The starting design is a 117-residue nanobody (VHH), modelled against a ricin B lectin domain-containing protein from Flavobacteriaceae, of which the sequence here may be a single domain. Nothing is measured in the laboratory: structures and outcomes alike are computed predictions.

Target: MKTTNLIIKAFNDTNYCWEAFPSTKNEEIAMNTYDPENQDQKWTIIDSKITINTKNQGAKVAESYPNNNRLETSNNHPNDVDQVFNFQHVKGQDSNVYFISCNTKNQGLLYVYGNSKNHQGIGLREYNHSDTELYWVIE

Starting design: QVQLAESGGGLVQPGGSLRLSCSASGGTDLPNYMGWYRQAPGKQRELVASIFVTNIVVTNYADSVKGRFTISRDNVEKRVYLEMNNLKPEDTAVYYCNAVDEGGRYWGQGTQVTVSS

Computed backbone of the complex, before any changes:
Amino acid sequence: MKTTNLIIKAFNDTNYCWEAFPSTKNEEIAMNTYDPENQDQKWTIIDSKITINTKNQGAKVAESYPNNNRLETSNNHPNDVDQVFNFQHVKGQDSNVYFISCNTKNQGLLYVYGNSKNHQGIGLREYNHSDTELYWVIE
Amino acid sequence: QVQLAESGGGLVQPGGSLRLSCSASGGTDLPNYMGWYRQAPGKQRELVASIFVTNIVVTNYADSVKGRFTISRDNVEKRVYLEMNNLKPEDTAVYYCNAVDEGGRYWGQGTQVTVSS
């Protein structure tokens, strides 16, 4: 898998991808329309962390917030398991299609989904192999 | 289908130790995710410890058990263990084994742990 300058696109509509919104109160990670010039859509995987150098707030990592059903950008904390993500190929799909999961501290193993109806929300839910909202195209 | 069976529960005095075991049987390898949850009367089920194995191994412990409990797995025997040391009355609960694989999430039937003088 490529590990730098990654675009994490929704399988259900590859016009949408992860974007960091570090100017919001919660520094939410959500989906927005793909823009190849947008630095806040370019991620790097380092030591199983999904890192980003945001335009306005510098270096951050993705973090799971299961109680709030979202991902946020946060400062890196080396021992925070909520900042550690696993990437597993989705069987039956192209080689660049992955499940993205986190063994969260308080709620156990959860998978990142993208809301295919609103094209914005990113959250966490239980594994389901047939749930295409859990599928991510990583380029 | 994975089937999970817990053993090793019982009655123990405060400060004592128990080792819980969970066997996984069925048509798959030991699932990549294995966890121990517990539920005390009148409380919600809570995660106690978990281990998730992919290209990396991520283990978790609830703050209340960290340093006292240890999760481990045996891929050959298809078992996961919870070693519980320095047990306290507040550890009293039914302990459930949990697994996740490609077929979904599976639960055992639970084993009672009672910590009482």

Residues are numbered sequentially along each chain, not by an antibody scheme. The binder's CDR2 lies across the target's Asn86 and Asn103, while Tyr33 in CDR1 and Val100 in CDR3 rest against the target's Leu109. Salt bridges join the binder's Asp63, Glu102 and Arg105 to the target's Lys105, Lys91 and Glu126, respectively. Each design carries one replacement in the best design so far, called the parent, and is compared with it.

With Tyr33Leu, predicted affinity decreases sharply. The binder's tyrosine lies against the target's Asn103 and Leu109, whereas the leucine design has no reliably modelled position on the target. Leucine is hydrophobic but shorter and branched, which suggests that this surface needs the reach or flat face of the ring.

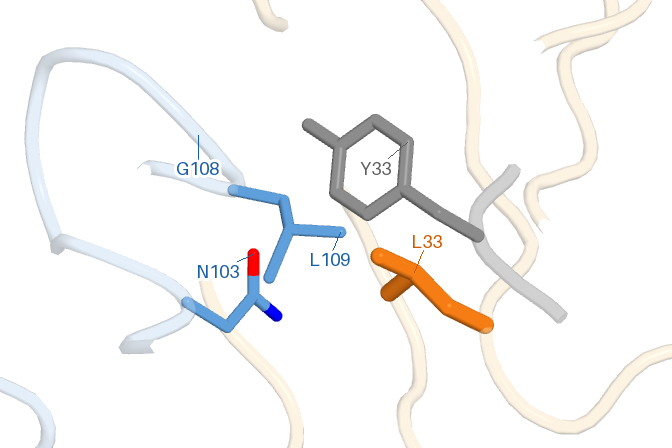
Tyr33Leu beside the target's Asn103, Gly108 and Leu109, with the old side chain in gray, the new one in orange and target residues in blue. The close-ups each come from a single predicted structure, whose polar contacts are dashed; only those that persist from model to model count as bonds in the text.

Ser50Gly also brings a large decrease in predicted affinity. The CDR2 serine hydrogen-bonds to the target's Asn103, and without its side chain no convincing complex emerges. A small polar partner for that amide appears important, and the starting design remains the parent.

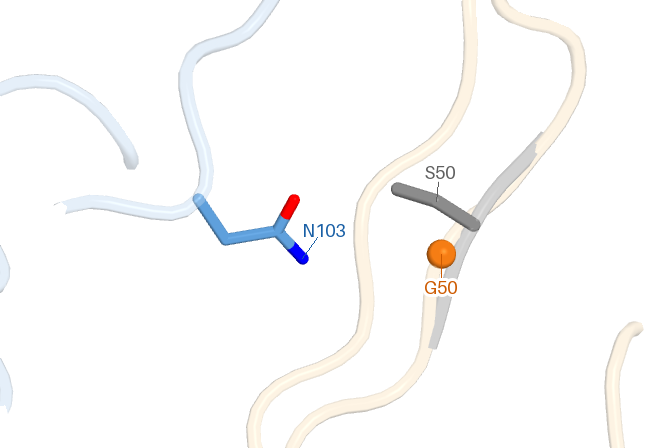
Ser50Gly next to the target's Asn103.

Thr59Trp increases predicted affinity and becomes the parent. Both the old and new CDR2 side chains only graze the target's Val81. The one added feature is that the binder's Lys66 comes near the target's Lys105, a pairing that should repel, so the contacts do not explain the gain.

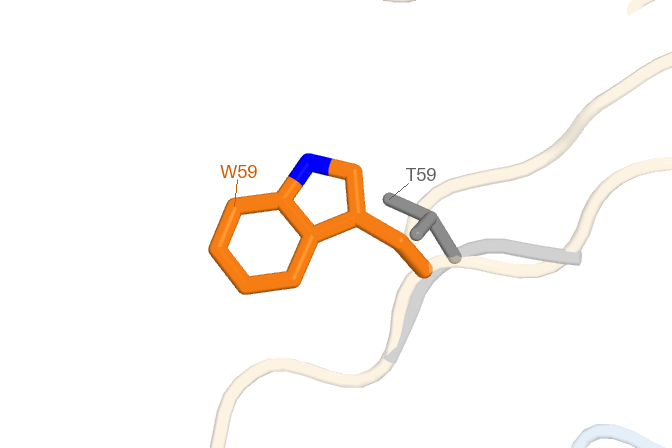
Thr59Trp, with no target residue near enough to be drawn.

Predicted affinity decreases steeply with Ile56Ser. In the parent, this CDR2 isoleucine sits against the target's Ser48 and Asn86; with serine, the binder cannot be placed with confidence. The small hydroxyl side chain probably lacks the nonpolar bulk to cover this patch.

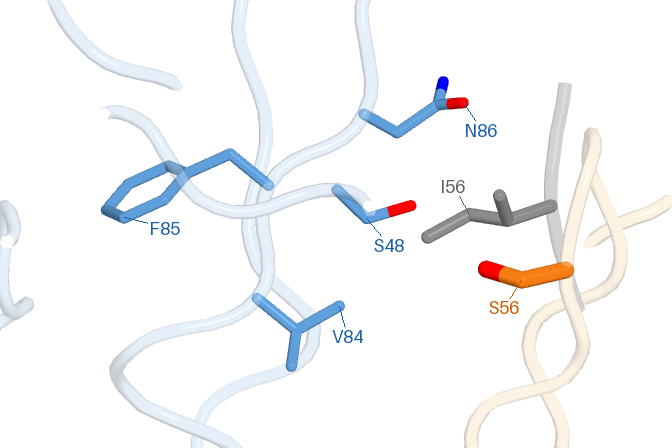
Ile56Ser among the target's Ser48, Val84, Phe85 and Asn86.

Val100Ile leaves predicted affinity essentially unchanged. The longer CDR3 side chain keeps its contact with the target's Leu109 and reaches Tyr127 as well, but the binder's Arg105 loses its hydrogen bond to the Leu109 backbone. The two effects may cancel, and the parent keeps valine.

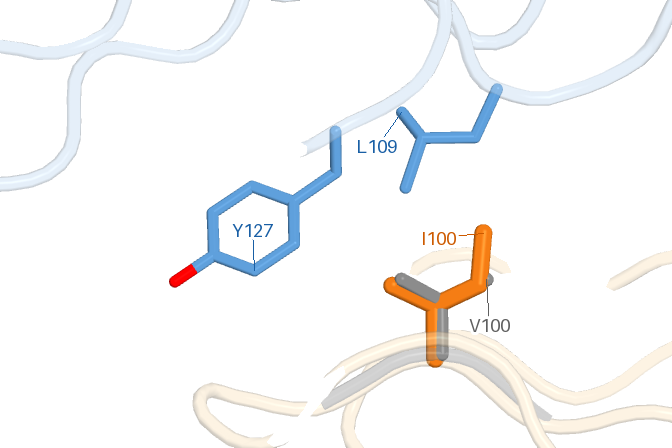
Val100Ile with the target's Leu109 and Tyr127.

At the same position, Val100Phe decreases predicted affinity greatly. The valine's contact with the target's Leu109 gives way to a complex too uncertain to interpret. Since isoleucine is tolerated, a plausible reading is that a rigid aromatic ring fits poorly where a compact aliphatic group sits comfortably.

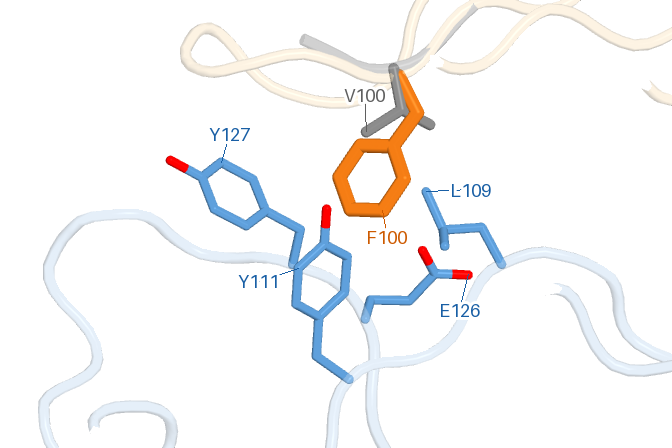
Val100Phe laid onto the parent's pose, near the target's Leu109, Tyr111, Glu126 and Tyr127.

A large decrease in predicted affinity follows Asn55Gly. The CDR2 asparagine only brushes the target's Asn86 and Phe87, yet the glycine design finds no dependable binding position. Such light contact hardly accounts for the loss, though the asparagine may help to shape the loop.

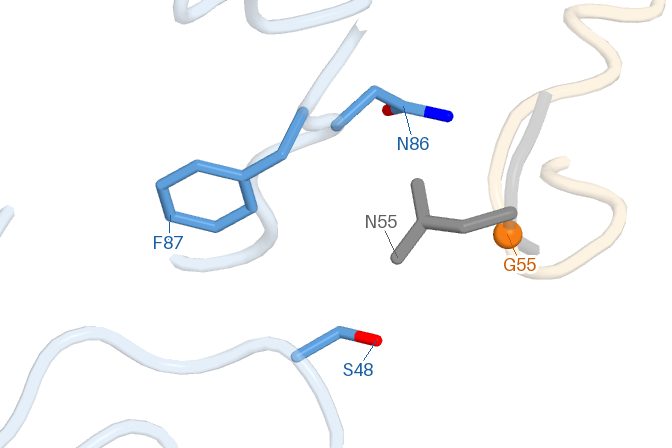
Asn55Gly laid onto the parent's pose, by the target's Ser48, Asn86 and Phe87.

For Tyr33Arg, predicted affinity decreases markedly. The parent's ring leans on the target's Leu109, and with arginine the arrangement of the two proteins is unresolved. Arginine has ample length, but a flexible, charged chain is presumably no better a substitute for the ring than leucine.

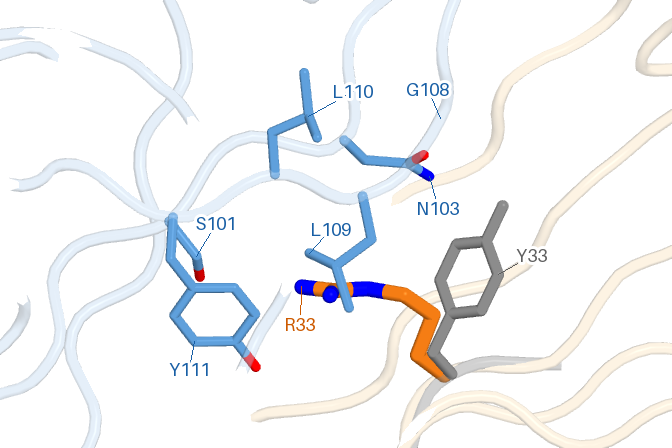
Tyr33Arg laid onto the parent's pose, with target residues including Asn103, Gly108, Leu109 and Tyr111.

Gly104Ser causes a steep decrease in predicted affinity. This CDR3 glycine makes only glancing contact with the target's Tyr127, and the serine design yields no trustworthy complex. The contacts give no clear cause; the loop may need glycine's backbone freedom, or there may be no room for a side chain.

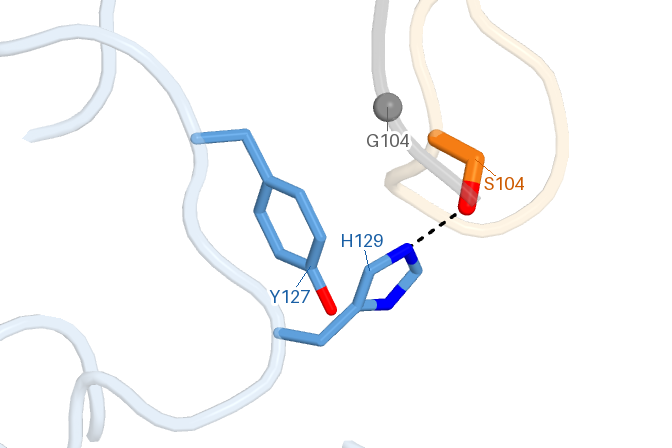
Gly104Ser near the target's Tyr127 and His129.

With Arg105Asn, predicted affinity holds about level. The binder's arginine forms a salt bridge with the target's Glu126 and a hydrogen bond to the Leu109 backbone, while asparagine makes only a hydrogen bond to Glu126. Elsewhere, the binder's Leu47 and Val100 gain contacts with the target's Asn106 and Tyr127, respectively, perhaps compensating. The salt bridge seems dispensable, although the replacement is not carried forward.

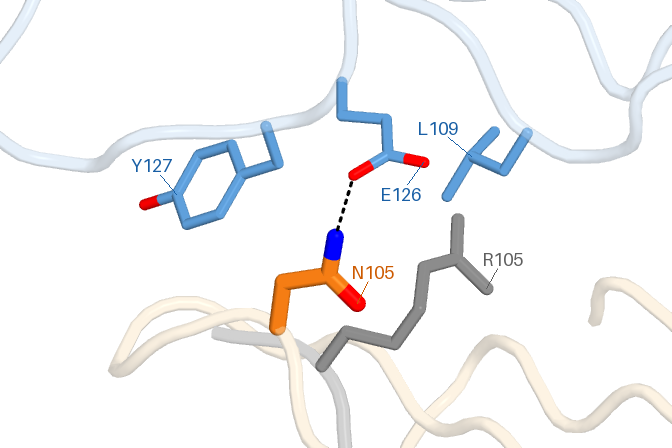
Arg105Asn with the target's Leu109, Glu126 and Tyr127.

Predicted affinity increases with Ser50Thr, which joins Thr59Trp in the parent. Threonine preserves the hydrogen bond to the target's Asn103 and adds a methyl group. The binder's Tyr33 now also rests on the target's Gly108 and hydrogen-bonds to the Leu109 backbone, while the binder's Glu102 loses a backbone hydrogen bond to the target's Tyr127. The methyl may help seat the tyrosine without sacrificing the hydroxyl that glycine lacks.

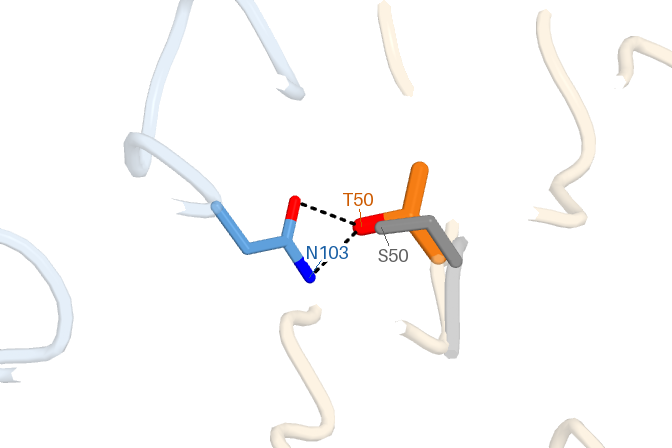
Ser50Thr next to the target's Asn103.

Val100Tyr decreases predicted affinity. Like valine, the tyrosine contacts the target's Leu109, and it adds packing against Tyr127 and hydrogen bonds to Glu126 and the Tyr127 backbone. In CDR2, however, the binder's Asn55 loses a hydrogen bond to the target's Phe87 backbone, and Ile56 leaves the target's Asn86. The ring may shift the whole binder, with its new hydrogen bonds perhaps making the cost smaller than for phenylalanine. Valine stays.

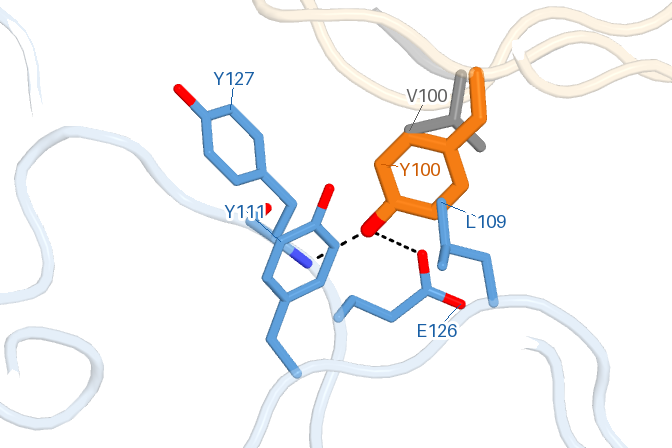
Val100Tyr among the target's Leu109, Tyr111, Glu126 and Tyr127.

Thr54Gly brings an increase in predicted affinity and is kept. The CDR2 threonine hydrogen-bonds to the target's Asn86 and lies against both Asn86 and Gln88, whereas glycine scarcely meets Asn86. The binder's Asn55 takes over, packing against that residue and hydrogen-bonding to it through its backbone, and the binder's Ile56 exchanges contact with the target's Asn86 for Val84. Removing the side chain seems to let the loop settle more favorably.

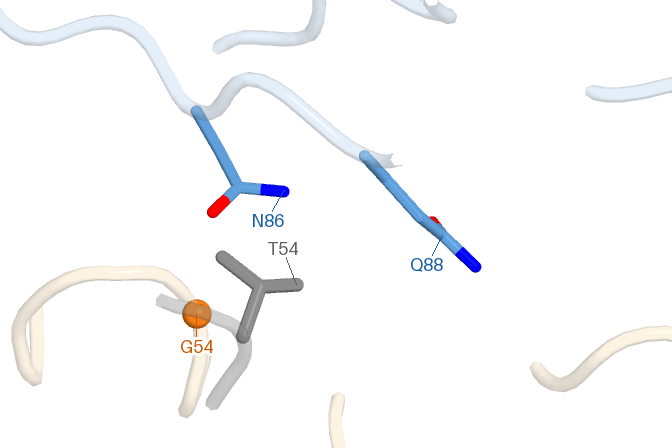
Thr54Gly by the target's Asn86 and Gln88.

Tyr33Glu produces a large decrease in predicted affinity. The parent's tyrosine covers the target's Gly108 and Leu109 and hydrogen-bonds to the Leu109 backbone, but the glutamate design has no credible docked arrangement. With hydrophobic, positive and negative substitutes all faring poorly, the likely requirement is the aromatic ring, possibly with its hydroxyl.

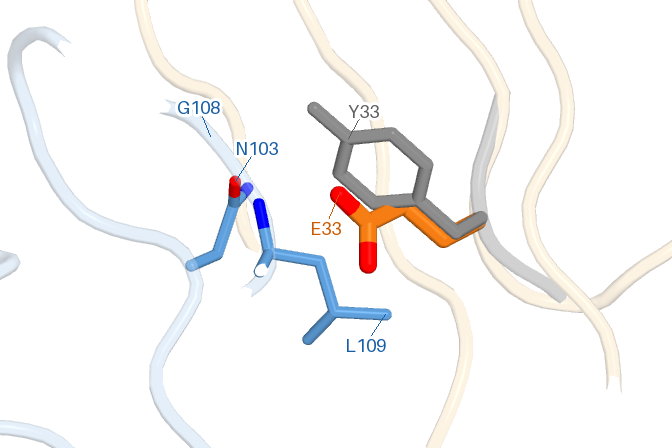
Tyr33Glu laid onto the parent's pose, beside the target's Asn103, Gly108 and Leu109.

Under Thr50Gln, predicted affinity decreases sharply. Glutamine rests against the target's Asn103 but no longer hydrogen-bonds to it, bonding instead to the Thr104 backbone. The binder's Tyr33 loses its contact with the target's Gly108 and its hydrogen bond to Leu109, and the binder's Leu47 parts from the target's Asn106. A new contact between the binder's Asn60 and the target's Val81 evidently does not make up for this. Glutamine appears too long for a site suited to serine and threonine, so the parent stands.

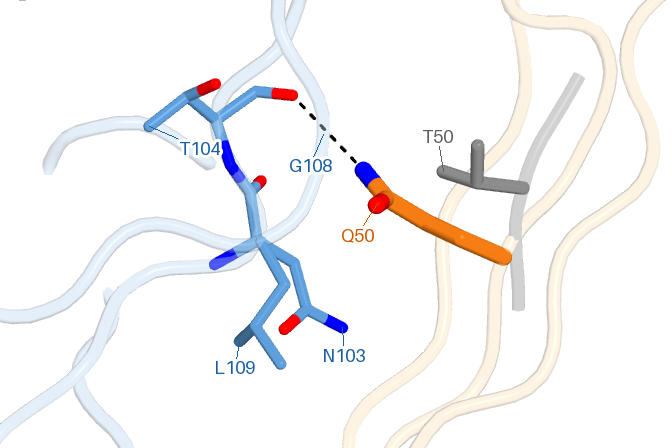
Thr50Gln with the target's Asn103, Thr104, Gly108 and Leu109.

The best design overall is Ser50Thr/Thr54Gly/Thr59Trp, with all its replacements in CDR2. Its predicted affinity is far higher than that of the starting design, and its interface is modelled with confidence.

Final design: QVQLAESGGGLVQPGGSLRLSCSASGGTDLPNYMGWYRQAPGKQRELVATIFVGNIVVWNYADSVKGRFTISRDNVEKRVYLEMNNLKPEDTAVYYCNAVDEGGRYWGQGTQVTVSS

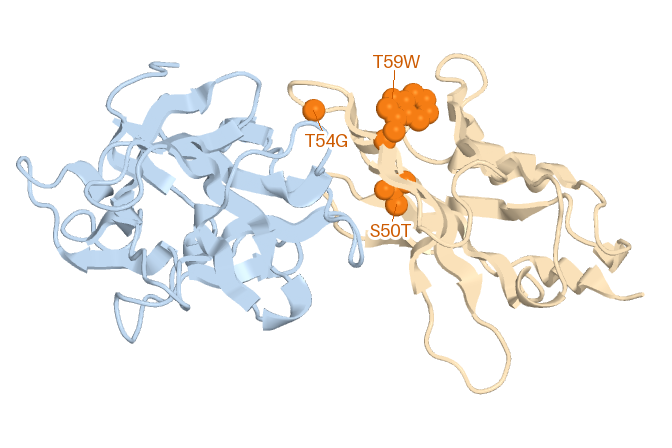
The whole final complex, with the target in pale blue, the binder in pale orange and side chains that differ from the start as orange spheres.

For this target, the predictions favor a binder that closely fits the surface formed by Asn86, Asn103 and Leu109. They favor tyrosine at binder position 33, over the target's Gly108 and Leu109, and a short hydroxyl side chain at 50, preferably threonine, to bond with the target's Asn103. In the rest of CDR2, they favor glycine at 54, asparagine at 55 against the target's Asn86, nonpolar bulk at 56 against the target's Ser48 and Val84, and, for no evident reason, tryptophan at 59. In CDR3, position 100 suits valine or isoleucine, 104 is better left as glycine, and 105 accepts arginine or asparagine opposite the target's Glu126. The binder's Phe52 and Val58 also meet the target's Asn103, and the framework's Asn60, Tyr61 and Asp63 hold the target's Lys105, though none of these is varied here. The predictions disfavor leucine or charged residues at 33, glycine or glutamine at 50, glycine at 55, serine at 56 or 104, and aromatic rings at 100, even one that adds contacts of its own.